# A nanobody against a Bacillota DUF3846 protein

The starting design is a 126-residue nanobody that sits with all three CDR loops against its target, a DUF3846 domain-containing protein from Bacillota.

Target sequence: MKNTITALKIAPHKAPEEIEIINSLAALQKEVNGHIEVAYPFVDNVGLVMNEDGKFNGMALNRALRTADGEMYDIVAGTFLVVGLGEEDFCSLTDMQLNTYKEMFRAPEVFAWIDQQIIAIPEK

Starting nanobody: EVQLLESGGGLVQAGDSLRLSCAASGRSFKNYYMGWFRQAPGKEREFVAAIEAFRGGTYYADSVKGRFTISRDNAKNTVYLQMNSLKPEDTAIYYCAAGNVLYSMRELIGGEYDYWGQGTQVTVSS

Co-folded model of the target and the binder:
Amino acid sequence: MKNTITALKIAPHKAPEEIEIINSLAALQKEVNGHIEVAYPFVDNVGLVMNEDGKFNGMALNRALRTADGEMYDIVAGTFLVVGLGEEDFCSLTDMQLNTYKEMFRAPEVFAWIDQQIIAIPEK
Amino acid sequence: EVQLLESGGGLVQAGDSLRLSCAASGRSFKNYYMGWFRQAPGKEREFVAAIEAFRGGTYYADSVKGRFTISRDNAKNTVYLQMNSLKPEDTAIYYCAAGNVLYSMRELIGGEYDYWGQGTQVTVSS
Repeated sequence: MKNTITALKIAPHKAPEEIEIINSLAALQKEVNGHIEVAYPFVDNVGLVMNEDGKFNGMALNRALRTADGEMYDIVAGTFLVVGLGEEDFCSLTDMQLNTYKEMFRAPEVFAWIDQQIIAIPEK
Repeated sequence: EVQLLESGGGLVQAGDSLRLSCAASGRSFKNYYMGWFRQAPGKEREFVAAIEAFRGGTYYADSVKGRFTISRDNAKNTVYLQMNSLKPEDTAIYYCAAGNVLYSMRELIGGEYDYWGQGTQVTVSS
């Protein structure tokens, strides 16, 4: 009953989708199409659940991760989830977190190799 | 244009260690996947090791796994190959390569790189 959580699903070329997902390894793996890794790119109590082999297997480049100054320091390949971080497990995102990360990841990005560097360009 | 310059090769005995360096010119070094390949006389070039852009995940050919370590220093625009427990079979010209992040690592292990160095000779005597 209490095994579901509210998360954001962010797929390549799509805006964030609010989903209800069973908080289990199998459900998380199904959403990202493989074994998972978790990144903690923000000071907020959220984690990014992504495919651990996404770049290796050539999954579509999805979203850039940036420092507070706007510098890109990583690119997520494939579908990923934004989940809340509880004391010992994942938990639902709060309404404020949902709004924050929907806005942060609102615009899908296209990645291009220009002038010897990778550039992220918002789709409109 | 990126230019790559390997160094650190030489003649050593079996069991010795060597550290290869590859200095990259140009900008945005951190945006490149970096790889090491090698070619022995009369053989095809083969993959040795690769390191991802940004986060630096690593990949190794089975023949060197556990003995060789690839690393990078983005501040110095340099990729390294630490070669331990060298064998005569490791004798080859070692090439550094750089590829953009639009390639998958599987493609890069297959040799799909944009820039190649001229190579450095490693000779391991018995």

Numbering runs sequentially along each chain, with no antibody scheme, and residues are the binder's unless marked as the target's. Every structure here, like every gain or loss in binding, is a computational estimate rather than a measurement.

CDR1 and the start of CDR3 cover the target strands carrying W113 and I118. CDR2 rests on target Y73 and reaches the target's acidic E37 and D74. Farther along CDR3, M105, R106 and I109 gather around target F56, which sits on a helix. Each candidate is compared with its parent, the best design up to that point.

## The W113 patch and the acidic surface

The first candidate carries V101D, R106E and I109L, all in CDR3. V101 lies against target W113 and I118, R106 and I109 touch target F56, and R106 hydrogen-bonds to target N57. With these mutations, the binder is predicted to bind less avidly, so the starting design stays. No reliable pose emerges, but carboxylates beside such nonpolar side chains are a plausible cost.

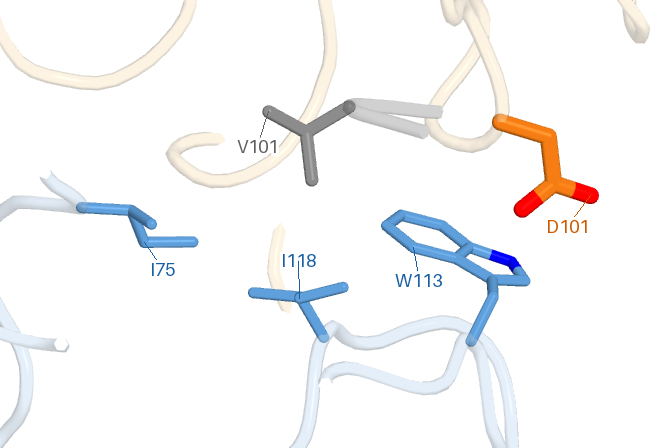
V101D overlaid on the parent's pose, with the old side chain gray, the new one orange and target I75, W113 and I118 blue. The close-ups each come from a single predicted structure, whose polar contacts are dashed; the description keeps to bonds found in a majority of the models.

Consider N31S with G57R. In CDR1, N31 touches target W113 and Q117 and hydrogen-bonds to the target's I118 backbone, while G57 in CDR2 has no lasting partner. The pair improves predicted binding and becomes the parent. S31 keeps only the contact with target W113, but R57 forms salt bridges to target E37 and D53 and a hydrogen bond to the target's E52 backbone. A long cation reaching an acidic surface is the likely benefit, though neither mutation is tested alone.

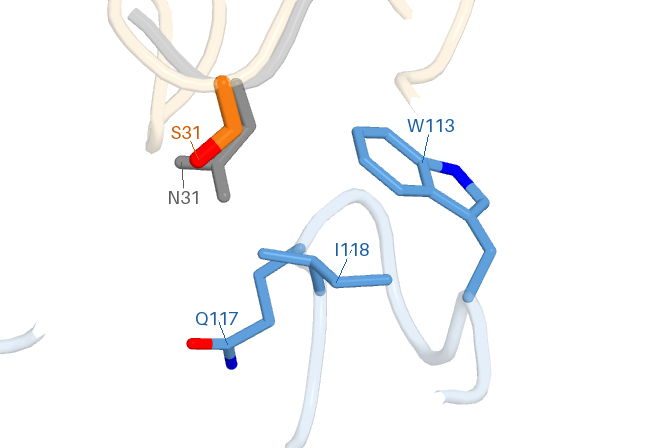
N31S beside target W113, Q117 and I118.

R55Y replaces the arginine paired with target E37 and D74, and V101F enlarges the valine on target W113 and I118. With both, the modelled grip is much worse, and the parent stands. There is no dependable pose to inspect, so lost charge pairing and crowding by the phenyl ring are only possibilities.

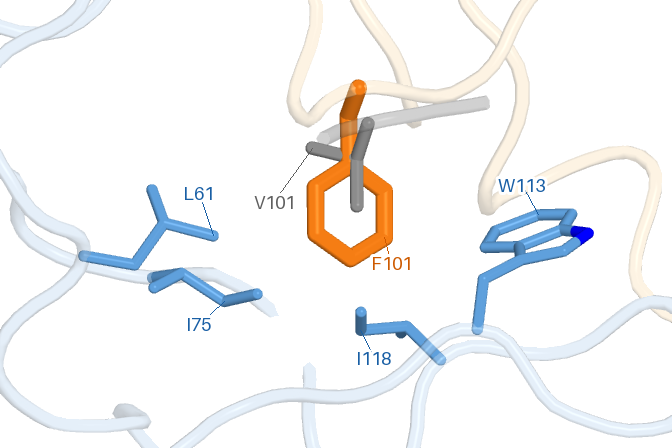
V101F overlaid on the parent's pose, near target L61, I75, W113 and I118.

## CDR1 and the neighbouring loops

Next come S28R, Y32F and R57G. S28 rests against target Q117, Y32 against target W113, and R57 pairs with target E37 and D53. Predicted affinity falls sharply, and the mutations are dropped. The binder cannot be placed reliably, but glycine has no way to keep the arginine's salt bridges, which may explain part of the loss.

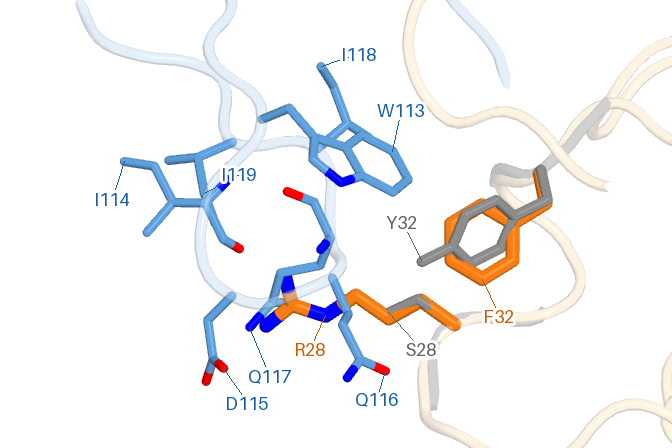
S28R and Y32F overlaid on the parent's pose, along target W113 through I119.

K30V removes the lysine paired with target E71, while Y32E replaces the ring on target W113. The model expects binding to fall steeply, so the parent remains. With the pose uncertain, one reasonable guess is that glutamate makes a poor substitute for an aromatic neighbour of tryptophan.

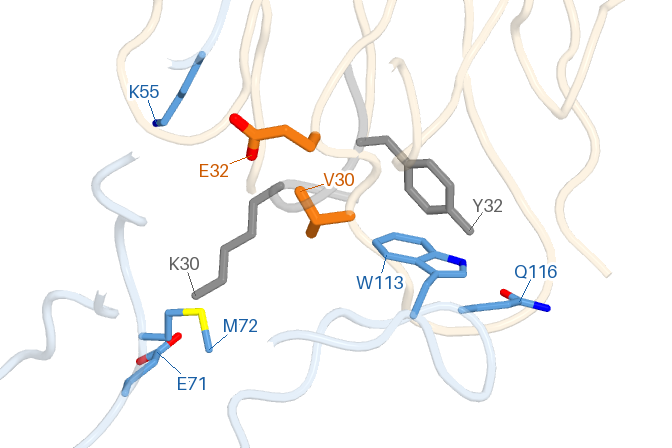
K30V and Y32E overlaid on the parent's pose, with target E71, M72 and W113.

Another candidate combines S28R, at the contact with target Q117, and R106G. In this parent, R106 lies against target F56, shares a backbone hydrogen bond with it and also bonds to target N57. This binder is expected to bind far less avidly and is set aside. No clear pose results, though glycine would remove the side-chain contacts and could loosen CDR3.

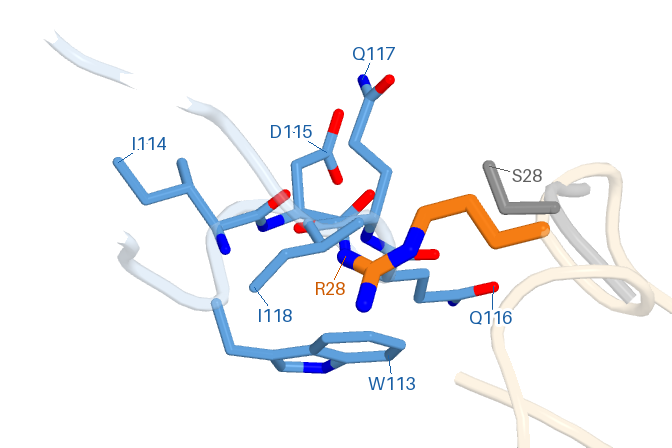
S28R overlaid on the parent's pose, near target D115, Q116 and Q117.

Take Y32F, R57G and M105L, which alter the contacts with target W113, the target's E37 and D53, and target F56, respectively. The set greatly worsens predicted binding and is not kept. Its placement is unresolved. Losing R57 is again a suspect, but Y32F accompanies it both times, so the missing hydroxyl could matter too.

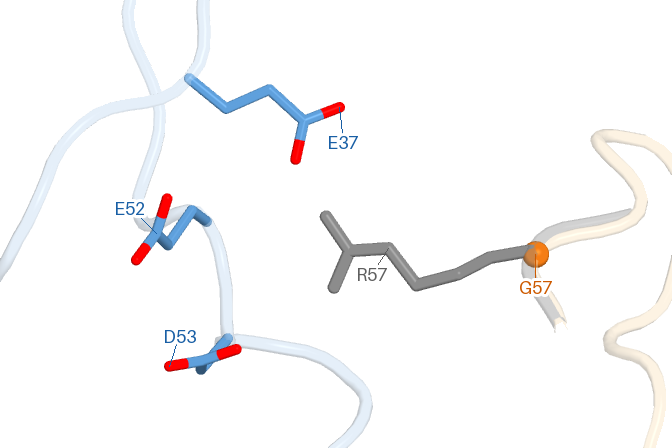
R57G overlaid on the parent's pose, with target E37, E52 and D53.

S31D changes the serine on target W113, and S104A changes a CDR3 residue that only grazes target K55 through G58. Together they give a much better predicted grip, and this becomes the parent. D31 touches target W113 and I118 and recovers the hydrogen bond to the latter's backbone, while A104 stays peripheral. R106 engages target N57 more closely, although K30 loses target E71 and V101 loses target W113. Better seating of both loops may be responsible, but the credit cannot be divided.

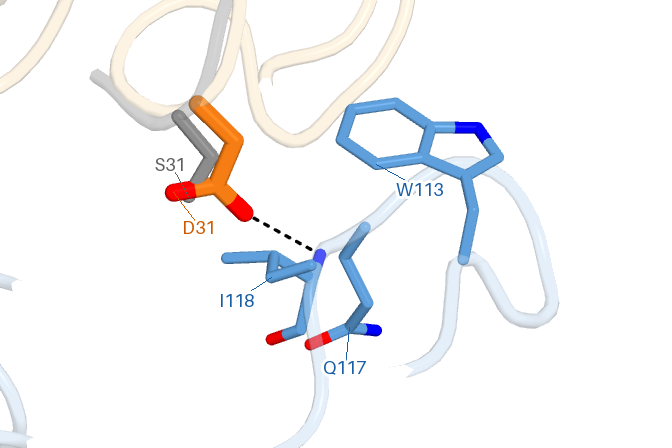
S31D beside target W113, Q117 and I118.

## The F56 helix and the surfaces beside it

F54P, N100L and R106Y arrive together. F54 covers target Y73, D74 and I75, N100 touches target W113, and R106 holds target F56 and N57. Computed affinity drops a long way, and the parent is retained. No trustworthy pose is available, but proline would give up a broad aromatic surface and might reshape CDR2.

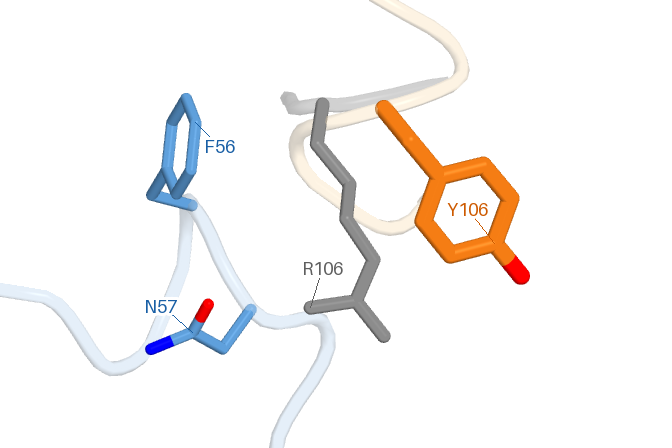
R106Y overlaid on the parent's pose, beside target F56 and N57.

R55Y is then paired with Y59W in CDR2. Here R55 forms a salt bridge with target E37 and lies against target D74, while Y59 touches target F56. The model expects much weaker binding, so neither carries forward. The geometry is uncertain, but this second loss involving R55Y suggests that the acidic surface favors a cation, even with target K55 close by.

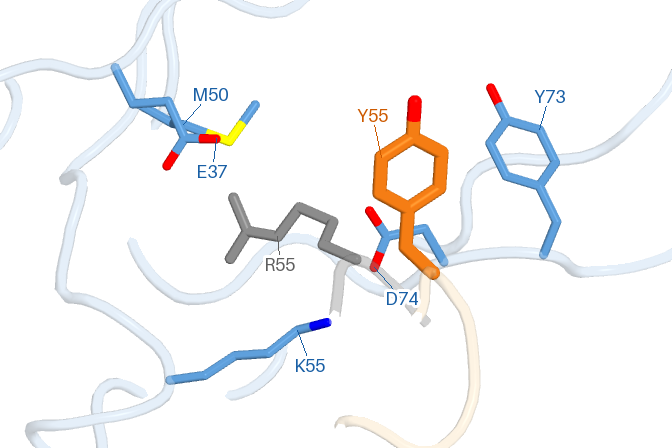
R55Y among target E37, M50, K55, Y73 and D74.

The next mutations are S28H, Y59L and M105Q. S28 touches target Q117, Y59 and M105 flank target F56, and M105 shares a backbone hydrogen bond with target K55. The binder is predicted to bind far less avidly, leaving the parent in place. H28 gains a hydrogen bond to target Q117, and L59 still reaches target F56. However, Q105 now bonds to the target's F56 backbone without covering the ring, and R106 loses its hold on that residue. Disrupting this cluster seems to outweigh the additions, including a salt bridge from binder E52 to target K55.

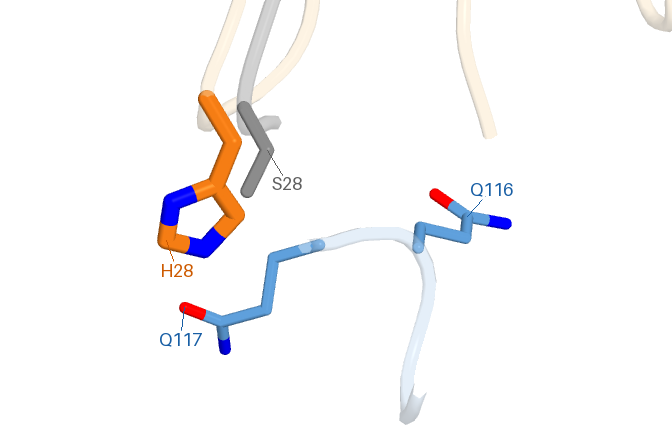
S28H beside target Q116 and Q117.

Consider R57P and L102M. R57 pairs with target D53 and bonds to the target's E52 backbone, while L102 in CDR3 nestles among target F111, W113 and I118. The combination severely worsens predicted binding and is discarded. No pose is well supported. Proline would remove the charge and constrain CDR2, and flexible methionine may fit less snugly than leucine.

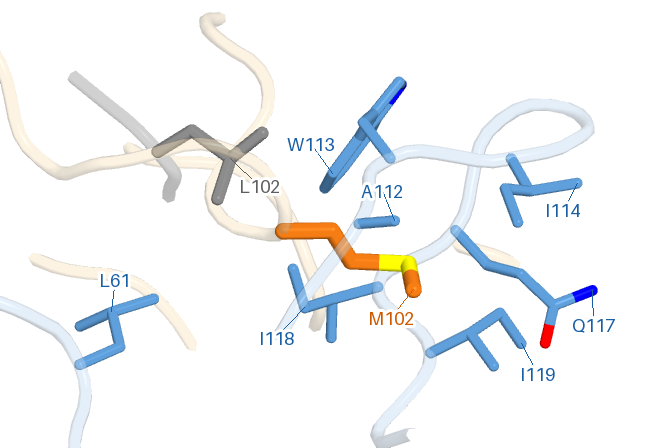
L102M overlaid on the parent's pose, near target L61, A112, W113 and I118.

L102I changes that same leucine, and R106G removes the side chain on target F56 and N57. The modelled grip is much worse, so the parent stays. Without a settled pose, the cause is open: R106G has already appeared in a large loss, but isoleucine's branching near the backbone could also fit poorly.

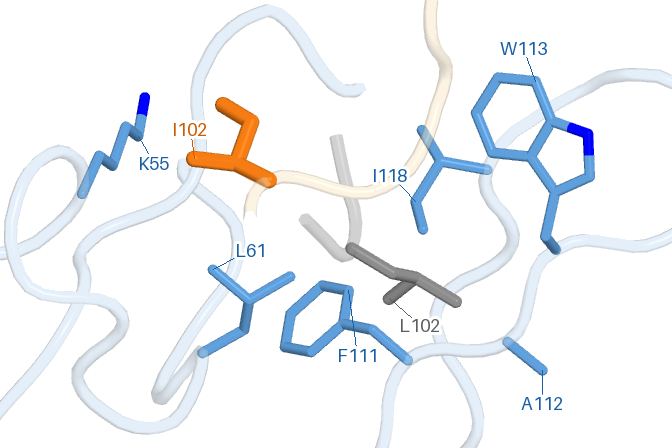
L102I overlaid on the parent's pose, near target F111, A112, W113 and I118.

Y33N, F54Y and R106K put one mutation in each CDR. Y33 only brushes target K55, F54 covers target Y73 through I75, and R106 engages target F56 and N57. Predicted affinity rises, and all three enter the parent. N33 has no persistent contact, and Y54 covers the same surface as before. K106 keeps the packing and the backbone bond to target F56 but loses the hydrogen bonds to target N57.

Elsewhere, K30 bonds to the target's M72 backbone, L102 reaches target A112 and M105 leans on target K55, while D31 loses its bond to target I118. A small resettling of the interface may explain the gain.

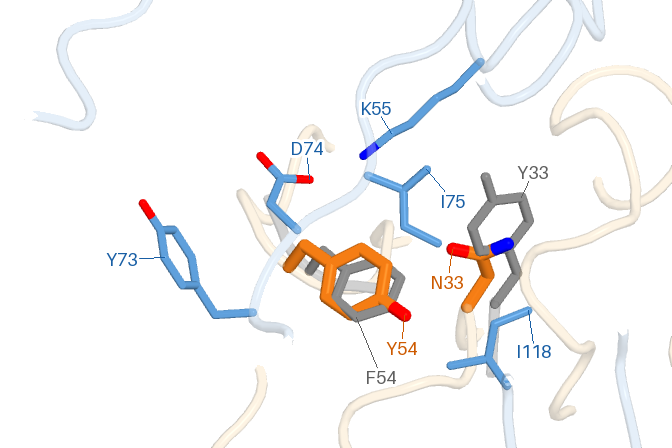
F54Y and Y33N with target K55, Y73, D74 and I75.

## The Q116 loop and the helix face

Now take S28T, E52S and K106R. S28 bonds to the target's Q116 backbone and touches target Q117, binder E52 in CDR2 lies against target K55, and K106 sits on target F56 and N57. The model expects binding to fall sharply, and the parent is unchanged. T28 keeps the serine's contacts and R106 regains its bonds to target N57, but S52 loses target K55, as does the packing of M105. Weaker support around that lysine is a plausible cause, and the extra hydrogen bonds do not make up the loss.

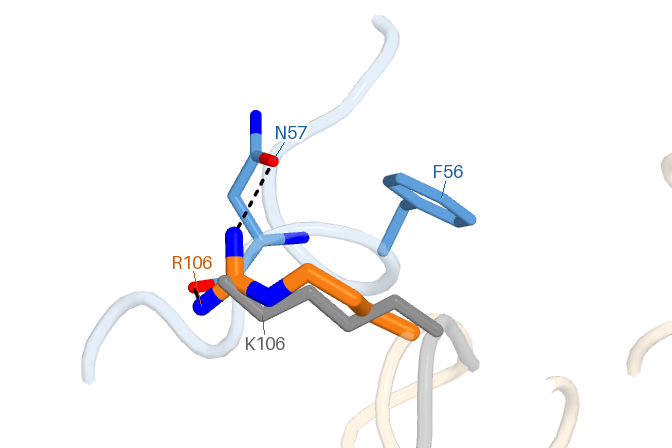
K106R beside target F56 and N57.

R27K shortens the CDR1 arginine that pairs with target D115 and touches target Q116, while I109F enlarges a neighbour of target F56. This binder is expected to bind less avidly and is not kept. F109 still touches target F56, but K27 loses the salt bridge and only skims target Q116. Arginine's reach may matter here as well as its charge.

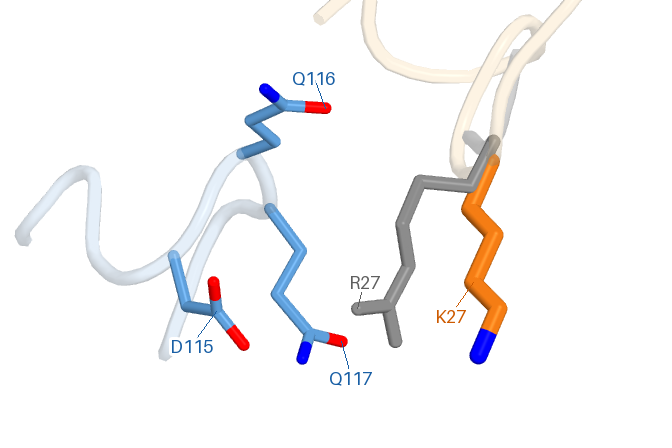
R27K near target D115, Q116 and Q117.

Consider G99E, I109L and Y113A, all in the binder's CDR3. Of the old residues, only I109 has a steady partner, target F56. The set improves predicted binding and becomes the parent. L109 keeps that contact, and E99 and A113 make no stable ones. K30 loses its bond to target M72, and M105 its packing against target K55. The contacts do not explain this gain.

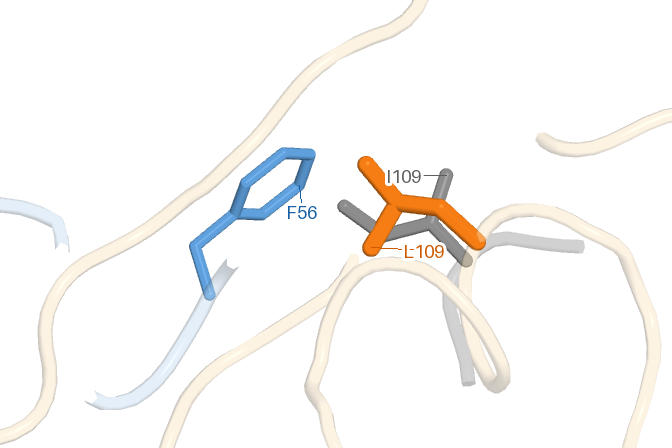
I109L beside target F56.

R55M and M105W replace, respectively, the arginine paired with target E37 and D74 and the methionine that touches target F56 and bonds to the target's K55 backbone. The predicted grip is far worse, and the parent stands. No reliable placement emerges, but methionine cannot form those salt bridges, and tryptophan may crowd the helix.

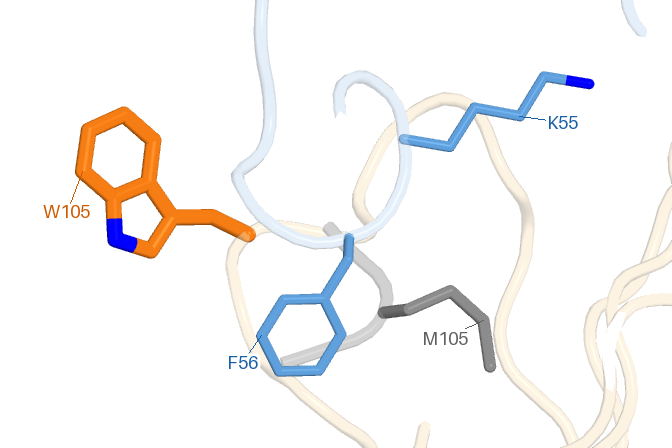
M105W overlaid on the parent's pose, beside target K55 and F56.

## The whole interface

The best design carries N31D (by way of serine), Y33N, F54Y, G57R, G99E, S104A, R106K, I109L and Y113A. It is predicted to bind far better than the starting design, with a well-defined interface.

Its sequence: EVQLLESGGGLVQAGDSLRLSCAASGRSFKDYNMGWFRQAPGKEREFVAAIEAYRGRTYYADSVKGRFTISRDNAKNTVYLQMNSLKPEDTAIYYCAAENVLYAMKELLGGEADYWGQGTQVTVSS

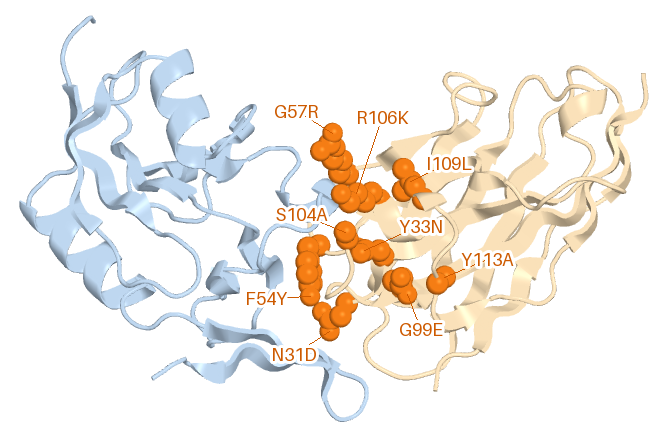
The final complex, with the target pale blue, the binder pale orange and the side chains that differ from the start as orange spheres.

The predictions favor a binder that serves three surfaces. At the target's acidic E37, D53 and D74, they favor arginines at binder positions 55 and 57, with an aromatic ring at 54 over target Y73 through I75. On the target's W113 and I118 patch, they favor leucine at 102 and tyrosine at 32, supported by D31 and N100, with R27 and a small S28 along the adjoining target loop. Around target F56, they favor Y59, M105, a long cation at 106 and an aliphatic residue at 109, with binder E52 beside target K55.

They disfavor candidates that remove either CDR2 arginine, put proline in that loop, cut position 106 down to glycine, replace M105, or bring acid or bulk to position 101. Because every mutation comes with others, these preferences are inferred from combinations, and those that recur deserve the most weight.